Computed effects of single swaps in an antibody Fv against an NlpC/P60 domain-containing protein

The surface covered by the binder is a mostly looped patch of the target, where an exposed tryptophan and a proline sit among glycines, polar side chains and a few charged ones. Short stretches of helix and strand border it. The target is an NlpC/P60 domain-containing protein from Enterobacteriaceae, a family best known for enzymes that cut bacterial cell-wall peptides. The binder is an antibody Fv, with one heavy-chain variable domain (VH) and one light-chain variable domain (VL). Every structure and every outcome described here is computed, not measured, and whether any of these designs really binds is unknown.

Target sequence: MEWNKEAAIRLINARAGTRSQHACARYTREAIAAGGIRLDTTNLAKNYGSLLERAGFVKLWPGETILEGDVIVIQGITANEAGHMAMFNGSFWVSDFRQSKDIYPGPGYRKARPAYQIYRMK

Starting design: VH: QVQLQQSGPGLVKPSQTLSLTCTVAGGSIINDDYIWSWIRQPAGKGLEWIGRIAYRGSTSYNPSLKSRVTISVDTSKNQFSLRLSSVTAEDTAVYYCARFRRSSSGSYVGADVWGKGTTVTVSS VL: AIRMTQSPSSLSASVGDRVTITCQASQDIDDNVNWYQQKPGKAPKLLIYVASKLHTGVPSRFSGSGFGTDFTFTISSLQPEDIATYYCQQMMGWGVTFGQGTKLEIK

Backbone model:
Amino acid sequence: MEWNKEAAIRLINARAGTRSQHACARYTREAIAAGGIRLDTTNLAKNYGSLLERAGFVKLWPGETILEGDVIVIQGITANEAGHMAMFNGSFWVSDFRQSKDIYPGPGYRKARPAYQIYRMK
Amino acid sequence: QVQLQQSGPGLVKPSQTLSLTCTVAGGSIINDDYIWSWIRQPAGKGLEWIGRIAYRGSTSYNPSLKSRVTISVDTSKNQFSLRLSSVTAEDTAVYYCARFRRSSSGSYVGADVWGKGTTVTVSS
Amino acid sequence: AIRMTQSPSSLSASVGDRVTITCQASQDIDDNVNWYQQKPGKAPKLLIYVASKLHTGVPSRFSGSGFGTDFTFTISSLQPEDIATYYCQQMMGWGVTFGQGTKLEIK
């Protein structure tokens, strides 16, 4: 099965809203599926790392240049224990909404700066 | 077996630049599943990661040292190097080079090969 | 930066004892913890990665566990050659941090 990151990016861009819809993991997973890769599911965004690896994604090294189609998994914070997941579209991190600032989806995340891992389909 | 062979001076004067080189023997530095790191340890103290480089040139540095650190790679010589500028007595330590590895499944394995270390003293 | 706090800083134990060292991460890092052994005058040696997997050639008396923020390293039956300082290490986010180390001595 061949990874089609362009198809994944088209879907996630088309579906993204202006604000969080509390569906970041589902939107990102469905975008990956549009790219030809089926992920198993889990209840919390923060737990998707192992599922991405089983599907053929590999961890980026810390500080490695981010490319379109890359997927980030962010650990939870007190206000949102589920964590976060998003795909890089070449300019922005996108999930159920487009992030305007950085890897972190909101002010609580930017304050707490939880651990994260970025993944790429090899 | 891959070995990391360190070279460089053991004595550096304050305000000067510390320069160390690590040569990869018995294997190639060119590999997407490895990153090449520098780690230091002051006498009687713990390990401090300085930074790392991928063979293609991508770097990442410890924020506390970033303004003074440059790590470079020369694939034709199978080597990577550390430059630490404006050194003080606080930079006195044993300096290690190390290879960090990623498994075939994409998981971090960690530093599986280390150089023997270079004792660097910063003194007038 | 993700801090790694080890406990205890030092300990003494007898040959044959079960030894436990803990490491706490300042943030949730899943299973992204490695453990290293460093004997005096030597470079560190990788023992355990991803919290629980033994590196090639590491004796089975060494083990690790944990997920999230709390991690445990265990030597099931201490041997004389296990005298060393042990370090936990994380590699998630921007870079690498080590715990401060645990010095293990034989009584």
């Amino acid at each position: 099965m061949e990874w089609n990151k362009e198809a994944a990016i088209r879907l996630i861009n088309a579906r993204a809203g202006t604000r969080s819809q509390h569906a970041c993991a589902r939107y990102t997973r469905e975008a990956i599926a549009a790219g030809g890769i089926r992920l198993d599911t889990t209840n919390l965004a923060k737990n998707y790392g192992s599922l991405l690896e089983r599907a053929g994604f590999v961890k980026l090294w810390p500080g490695e240049t981010i490319l379109e189609g890359d997927v980030i998994v962010i650990q939870g914070i007190t206000a949102n224990e589920a964590g976060h997941m998003a795909m890089f579209n070449g300019s922005f991190w996108v999930s159920d909404f487009r992030q305007s600032k950085d890897i972190y989806p909101g002010p609580g995340y930017r304050k707490a700066r939880p651990a994260y891992q970025i993944y790429r389909m090899k | 077996q891959v070995q990391l062979q360190q070279s460089g001076p053991g004595l550096v004067k304050p305000s000067q630049t510390l320069s160390l080189t690590c040569t990869v023997a018995g294997g190639s530095i060119i590999n997407d599943d490895y990153i090449w790191s520098w780690i230091r340890q002051p006498a009687g103290k713990g390990l401090e990661w300085i930074g790392r480089i991928a063979y293609r040139g991508s770097t990442s540095y410890n924020p506390s040292l970033k303004s003074r650190v440059t790590i470079s790679v020369d694939t034709s010589k199978n080597q990577f190097s550390l430059r630490l500028s404006s050194v003080t007595a606080e930079d006195t330590a044993v300096y290690y080079c190390a290879r960090f590895r990623r498994s075939s499944s994409g998981s971090y394995v960690g530093a599986d090969v280390w150089g023997k270390g270079t004792t660097v003293t910063v003194s007038s | 930066a993700i801090r790694m706090t080890q406990s205890p800083s030092s300990l003494s134990a007898s040959v044959g004892d079960r030894v436990t060292i803990t490491c706490q991460a300042s943030q949730d890092i899943d299973d992204n913890v490695n453990w290293y052994q460093q004997k005096p005058g030597k470079a560190p040696k990788l023992l355990i990665y991803v919290a629980s997997k033994l590196h090639t050639g590491v004796p089975s008396r060494f083990s690790g566990s944990g997920f999230g923020t709390d991690f445990t390293f265990t030597i099931s039956s201490l041997q004389p050659e296990d005298i060393a300082t042990y370090y936990c290490q994380q590699m998630m986010g921007w870079g690498v941090t080590f715990g401060q180390g645990t010095k293990l001595e034989i009584k």

Residues are numbered sequentially along each chain as shown, not by an antibody numbering scheme. In the starting model, target W61 is the centre of the interface. I35, R52, F100, R102 and Y108 of VH pack against it, as does M91 of VL. VH R102 and Y108 also reach target K59, while VH S107 hydrogen-bonds to target E53. The light chain holds the neighbouring edge: Q27 meets target R113, P114 and A115, D28 forms a salt bridge with target K46, N32 hydrogen-bonds to target K59, and M92 and G93 meet target Y116. Each candidate below is compared with the working design, meaning the best design found up to that point.

Candidate 1. The swap is VH S105D, in CDR-H3. It ranks far lower than the starting design, which stays the working design. S105 is a small polar residue that makes only light contact with target E53 and F57. With aspartate there, the model no longer settles on a reliable arrangement of the two proteins, so no new contacts can be read. A likely reason is charge: the swap puts a negative side chain close to target E53, which is itself negative.

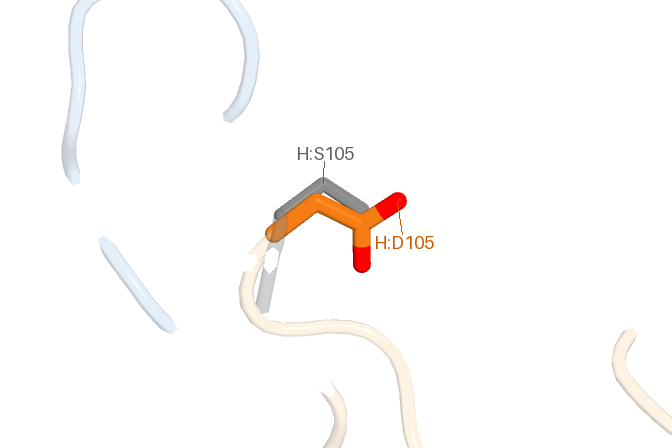
VH S105D in close-up, with the old side chain in gray and the new one in orange; target residues would be blue, but none is close enough to be drawn. Throughout, dashed lines are the polar contacts of just the one model drawn; the text counts only contacts that most of the models share.

Candidate 2. VH R102T, also in CDR-H3, is predicted to weaken binding severely, and the working design is unchanged. R102 lies against target V58 and W61, and its side chain hydrogen-bonds to the backbone of target K59. The threonine variant gives no dependable pose. Threonine is polar but short and uncharged, so it probably cannot replace both the packing and the reach of arginine.

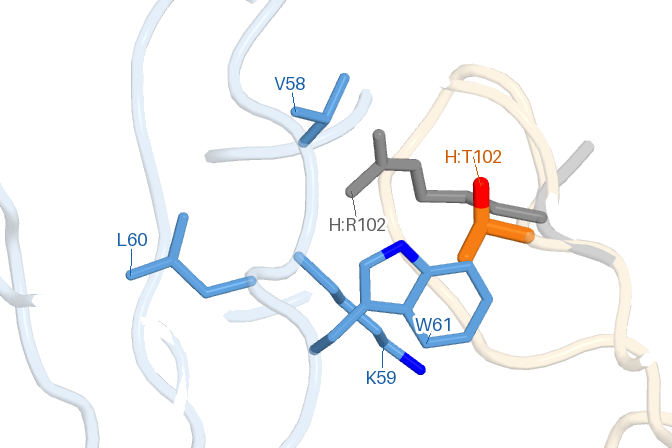
VH R102T, laid onto the earlier design's pose, with target V58, K59, L60 and W61.

Candidate 3. The swap VL I29L, in CDR-L1, is inferior by the score, and the working design stands. I29 only grazes target A115, and L29 does the same. Elsewhere, VL I2 gains packing on that same alanine. Isoleucine and leucine are equally greasy and alike in size, and the contacts do not explain the drop.

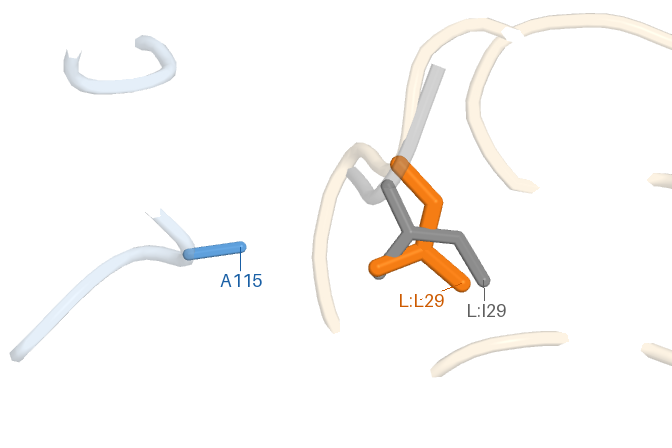
VL I29L beside target A115.

Candidate 4. VH R102M returns to the CDR-H3 arginine and ranks far lower; the working design is kept. The contacts at stake are again the packing on target V58 and W61 and the side-chain hydrogen bond to the backbone of target K59. No trustworthy pose emerges with methionine. Methionine is long and could in principle pack on a hydrophobic surface, but it has neither arginine's charge nor its hydrogen-bonding ability, which suggests that greasy length alone is not enough here.

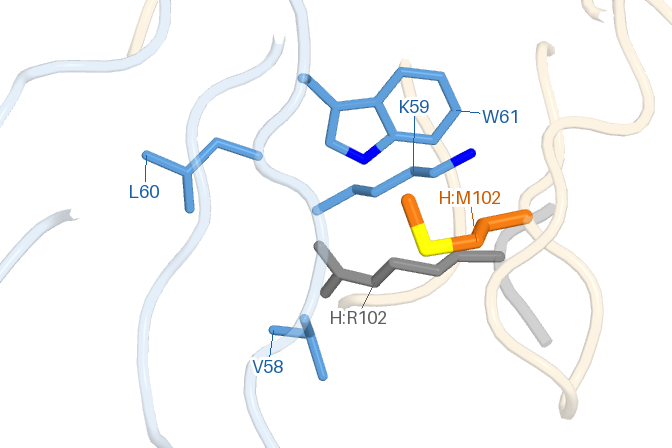
VH R102M with target V58, K59, L60 and W61.

Candidate 5. VH I35Y, in CDR-H1, is predicted to impair binding badly, so the working design does not change. I35 packs on target W61 as a compact hydrophobic side chain. With tyrosine, the model loses confidence in how the proteins meet. Tyrosine is considerably bulkier than isoleucine, and the space beside the tryptophan may not accommodate it.

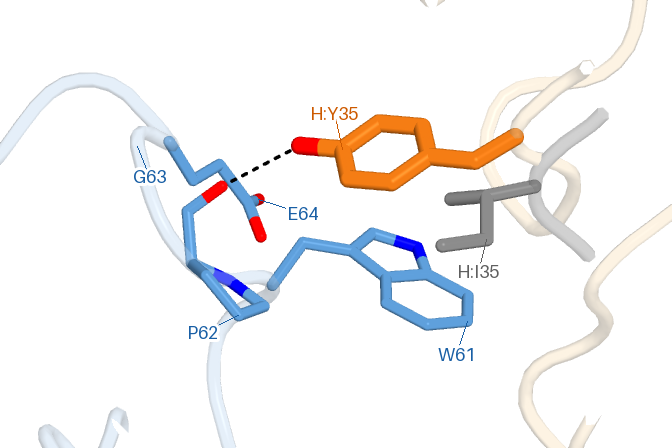
VH I35Y with target W61, P62, G63 and E64.

Candidate 6. VH S60N, in CDR-H2, ranks higher than the starting design and becomes the working design. S60 makes only slight contact with target P62 and G63. N60 packs properly on target P62. Asparagine is larger than serine yet still polar, so the gain plausibly comes from its extra reach toward the proline.

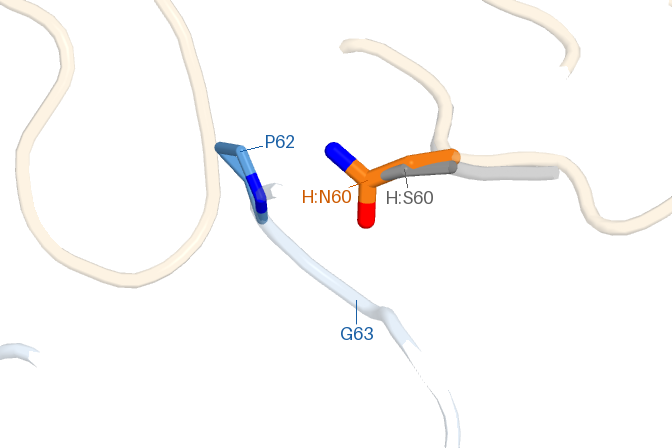
VH S60N with target P62 and G63.

Candidate 7. Tested on the design carrying N60, the swap VL M92V in CDR-L3 is predicted to weaken binding, and it is not carried forward. M92 packs on target Q75, A115 and Y116. V92 merely brushes target A115, Y116 and Q117, and its contact with Q75 is gone. VL W94 gains packing on target Y116, but that does not rescue the ranking. Valine is shorter than methionine, which likely explains the thinner contact.

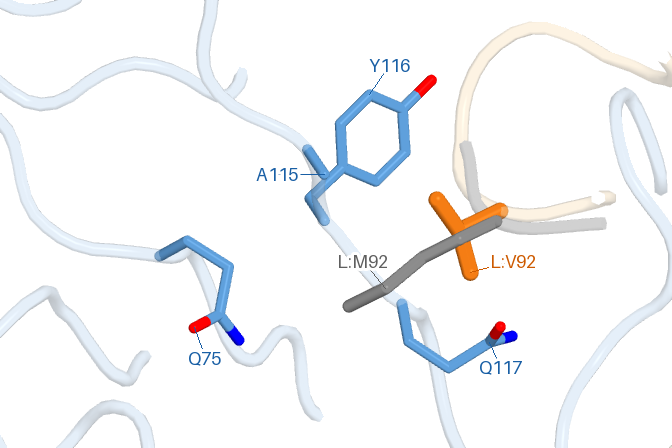
VL M92V with target Q75, A115, Y116 and Q117.

Candidate 8. VH S58N, in CDR-H2 two positions before N60, is superior by the score, and the working design now carries S58N/S60N. S58 has no steady contact with the target. The side chain of N58 hydrogen-bonds to the backbone of target G63 and also to target T65, while VL W94 gains packing on target Y116. The longer, amide-bearing side chain probably helps by reaching polar partners that serine leaves alone.

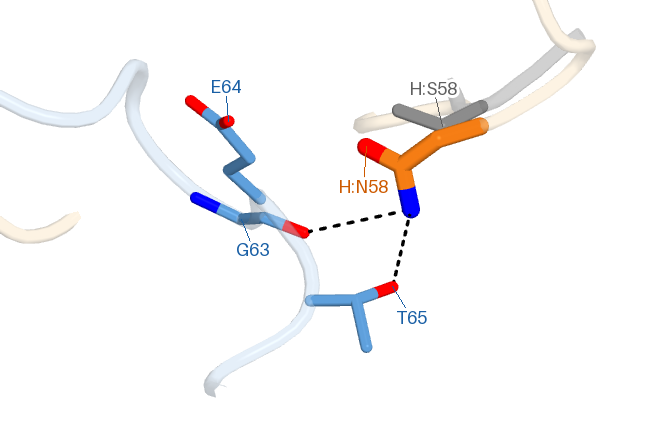
VH S58N with target G63, E64 and T65.

Candidate 9. VH I35S revisits the CDR-H1 position and ranks lower than the working design, which is retained. Unlike tyrosine at this site, serine still gives a readable interface: S35 packs on target W61, and the backbone of VH D32 gains a hydrogen bond to that tryptophan. Even so, the prediction worsens. Serine is small and polar, so it presumably offers the tryptophan less hydrophobic surface than isoleucine does.

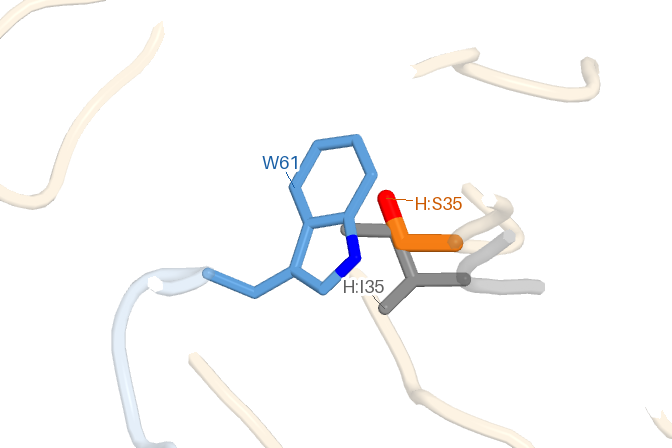
VH I35S beside target W61.

Candidate 10. VH Y108F, in CDR-H3, is predicted to improve binding and joins the working design, which is now S58N/S60N/Y108F. Y108 packs on target K59, L60, W61 and Q117, and its side chain hydrogen-bonds to the backbone of L60 and to Q117. F108 keeps all of the packing and gives up both hydrogen bonds. The packing of VL W94 on target Y116 is lost as well. The swap removes only a hydroxyl group, so one reading is that burying this polar group costs more than its hydrogen bonds return; the contact list alone would not have suggested a gain.

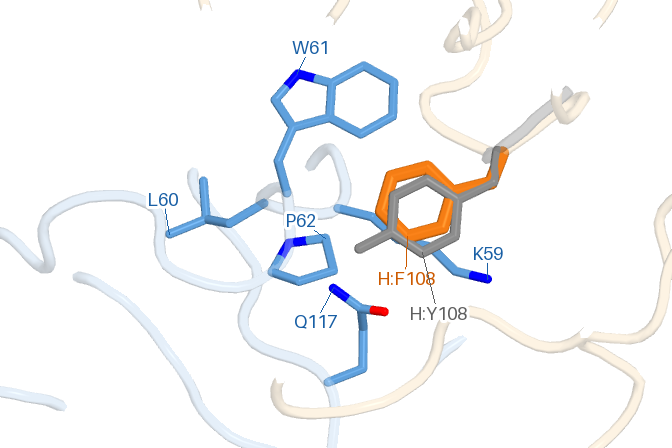
VH Y108F with target K59, L60, W61, P62 and Q117.

Candidate 11. VH I35K is a third swap at the CDR-H1 isoleucine, and it ranks far lower, leaving the working design in place. K35 still packs on target W61, and VL D30 gains a hydrogen bond to target Q75. Meanwhile, VH N58 loses its hydrogen bond to the backbone of target G63, and N60 loses its packing on P62 and G63. A charged side chain is a poor substitute for a hydrophobic one against the tryptophan, and this may be what disturbs the nearby CDR-H2 contacts.

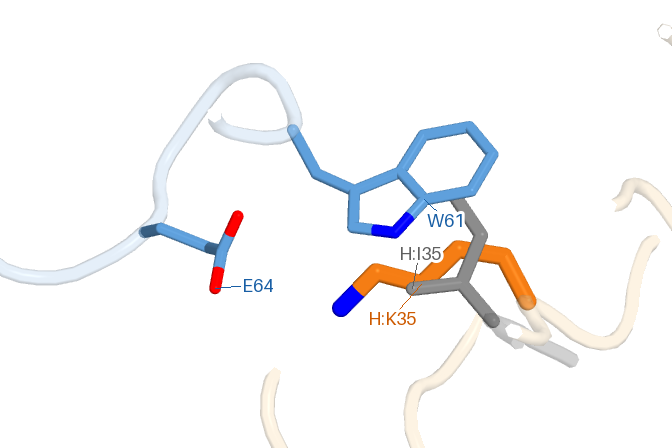
VH I35K with target W61 and E64.

Candidate 12. VL M91S, in CDR-L3, is predicted to weaken binding greatly, and the working design remains. M91 packs on target W61 and P62, whereas S91 has no steady contact with the target at all. The surroundings shift too. VH R52 exchanges its hydrogen bond to the backbone of target P62 for packing on that residue, VH N60 loses G63, and VL I2 loses A115, while the backbone of VH D32 gains a hydrogen bond to W61. Serine is too short and too polar to replace methionine's hydrophobic contact, which is the likeliest source of the loss.

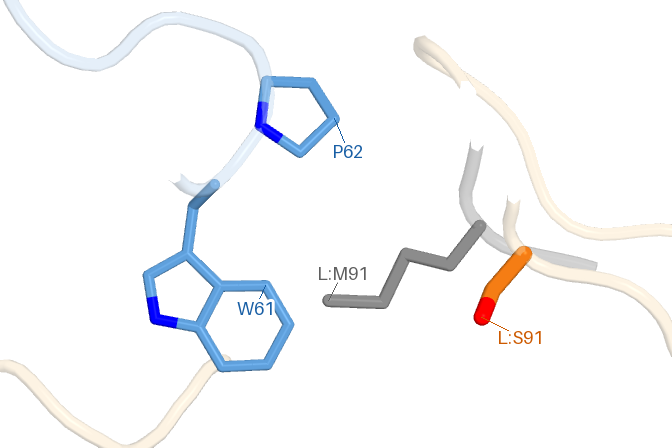
VL M91S with target W61 and P62.

Candidate 13. VH N58H, at the CDR-H2 position changed in candidate 8, is inferior by the score, so N58 stays. In the current working design, N58 hydrogen-bonds to the backbone of target G63. H58 only skims that glycine. N60 loses its packing on target P62 and G63, VL I2 loses A115, and the backbone of VH D32 gains a hydrogen bond to W61. Histidine is polar but bulkier than asparagine, and it seems to fit this spot less well.

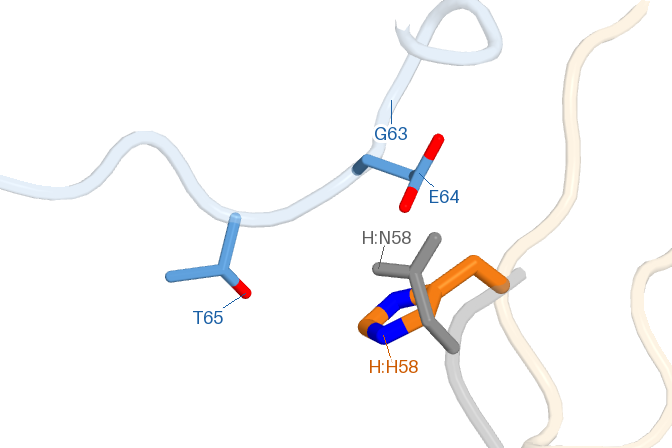
VH N58H with target G63, E64 and T65.

Candidate 14. VH N60S restores the original serine in CDR-H2 and ranks lower than the working design, which keeps N60. N60 packs on target P62 and G63; S60 touches both only lightly. This mirrors candidate 6, now with N58 and F108 also present, and supports the same inference that serine is too small to fill the space.

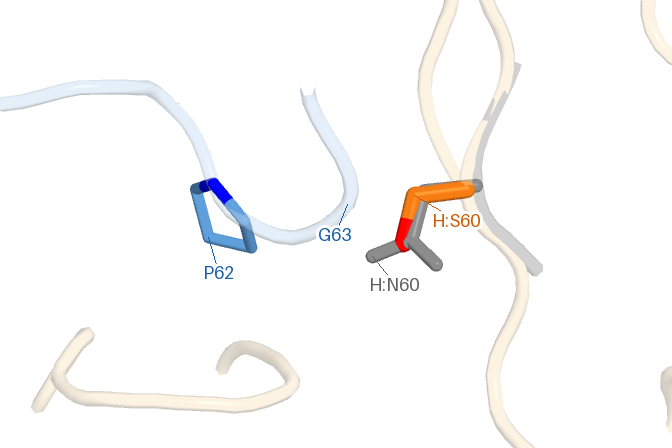
VH N60S with target P62 and G63.

Candidate 15. VL D30T, in CDR-L1, ranks about level with the working design and is not adopted. D30 makes slight contact with target K46 and Q75, and T30 makes slight contact with Q75 alone. The swap removes a negative charge near a lysine, yet the prediction hardly moves, perhaps because D30 has no firm contact to lose.

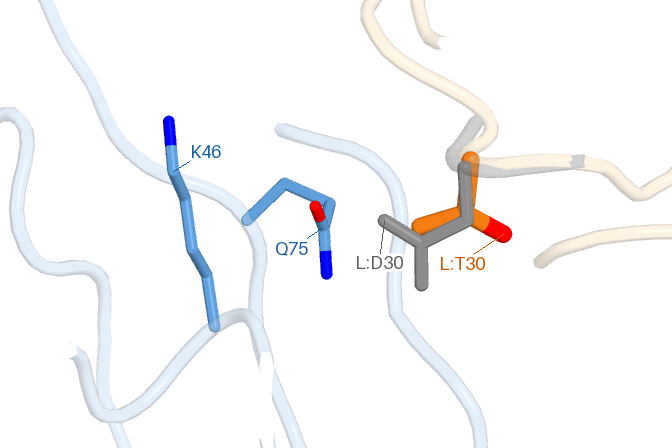
VL D30T with target K46 and Q75.

Candidate 16. VH R102F, in CDR-H3, is predicted to impair binding severely, and the working design holds. As with threonine and methionine, the model finds no arrangement it can support, and the arginine's packing on target V58 and W61 and its hydrogen bond to the backbone of K59 cannot be traced. Phenylalanine supplies a large aromatic surface but no charge or hydrogen bond, so aromatic bulk does not appear to compensate.

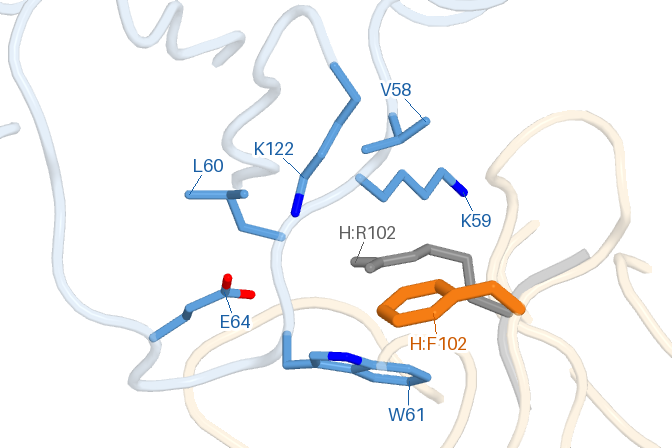
VH R102F, laid onto the earlier design's pose, with target V58, K59, L60, W61, E64 and K122.

Candidate 17. VH D33V, in CDR-H1, makes no clear difference to the ranking, and the working design is unchanged. D33 and V33 each make only marginal contact with target W61. Replacing a charged side chain with a hydrophobic one is a marked chemical change, but at the rim of this contact it appears to matter little.

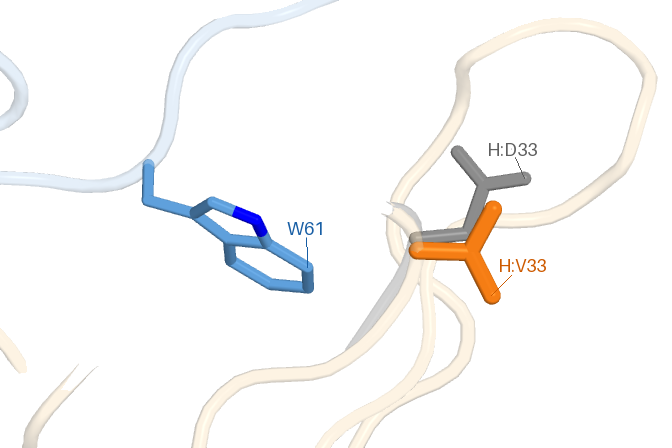
VH D33V beside target W61.

The best design overall is therefore the one carrying VH S58N/S60N/Y108F, and it ranks far higher than the starting design. Its interface is modelled with confidence.

Final design: VH: QVQLQQSGPGLVKPSQTLSLTCTVAGGSIINDDYIWSWIRQPAGKGLEWIGRIAYRGNTNYNPSLKSRVTISVDTSKNQFSLRLSSVTAEDTAVYYCARFRRSSSGSFVGADVWGKGTTVTVSS VL: AIRMTQSPSSLSASVGDRVTITCQASQDIDDNVNWYQQKPGKAPKLLIYVASKLHTGVPSRFSGSGFGTDFTFTISSLQPEDIATYYCQQMMGWGVTFGQGTKLEIK

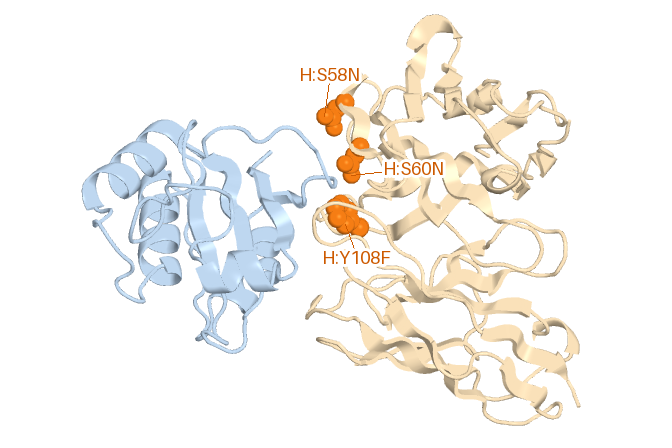
The whole final complex, with the target in pale blue, the binder in pale orange and the side chains that differ from the start as orange spheres.

What this target wants, as far as the predictions show, is a binder built around W61. At VH position 35 they favor a compact hydrophobic residue: isoleucine outranks tyrosine, serine and lysine. At VH position 102 they favor arginine, since threonine, methionine and phenylalanine all fail badly. What those three share is the absence of its charge and of its hydrogen bond to the backbone of K59. At VH position 108 an aromatic ring without the hydroxyl is preferred, although only tyrosine and phenylalanine are compared.

Around P62 and G63, the predictions favor mid-sized polar side chains from CDR-H2. Asparagine beats serine at positions 58 and 60, and it also beats histidine at 58. On the light chain, methionine is favored at 91, facing W61 and P62, and at 92, facing Q75, A115 and Y116; each was tested against only one shorter residue. The salt bridge from VL D28 to target K46 persists in the final model but was never tested by a swap, and the same is true of the contacts made by VH F100 and VL Q27.

The predictions advise against adding negative charge near E53, a lesson that rests on S105D alone, and against placing charge or excess bulk at VH position 35. They also caution against judging a swap by its hydrogen bonds alone, since Y108F loses two and still ranks higher. Positions with only marginal contact are not automatically free to change: VL D30T and VH D33V are nearly neutral, but VL I29L is not, for reasons the contacts leave open.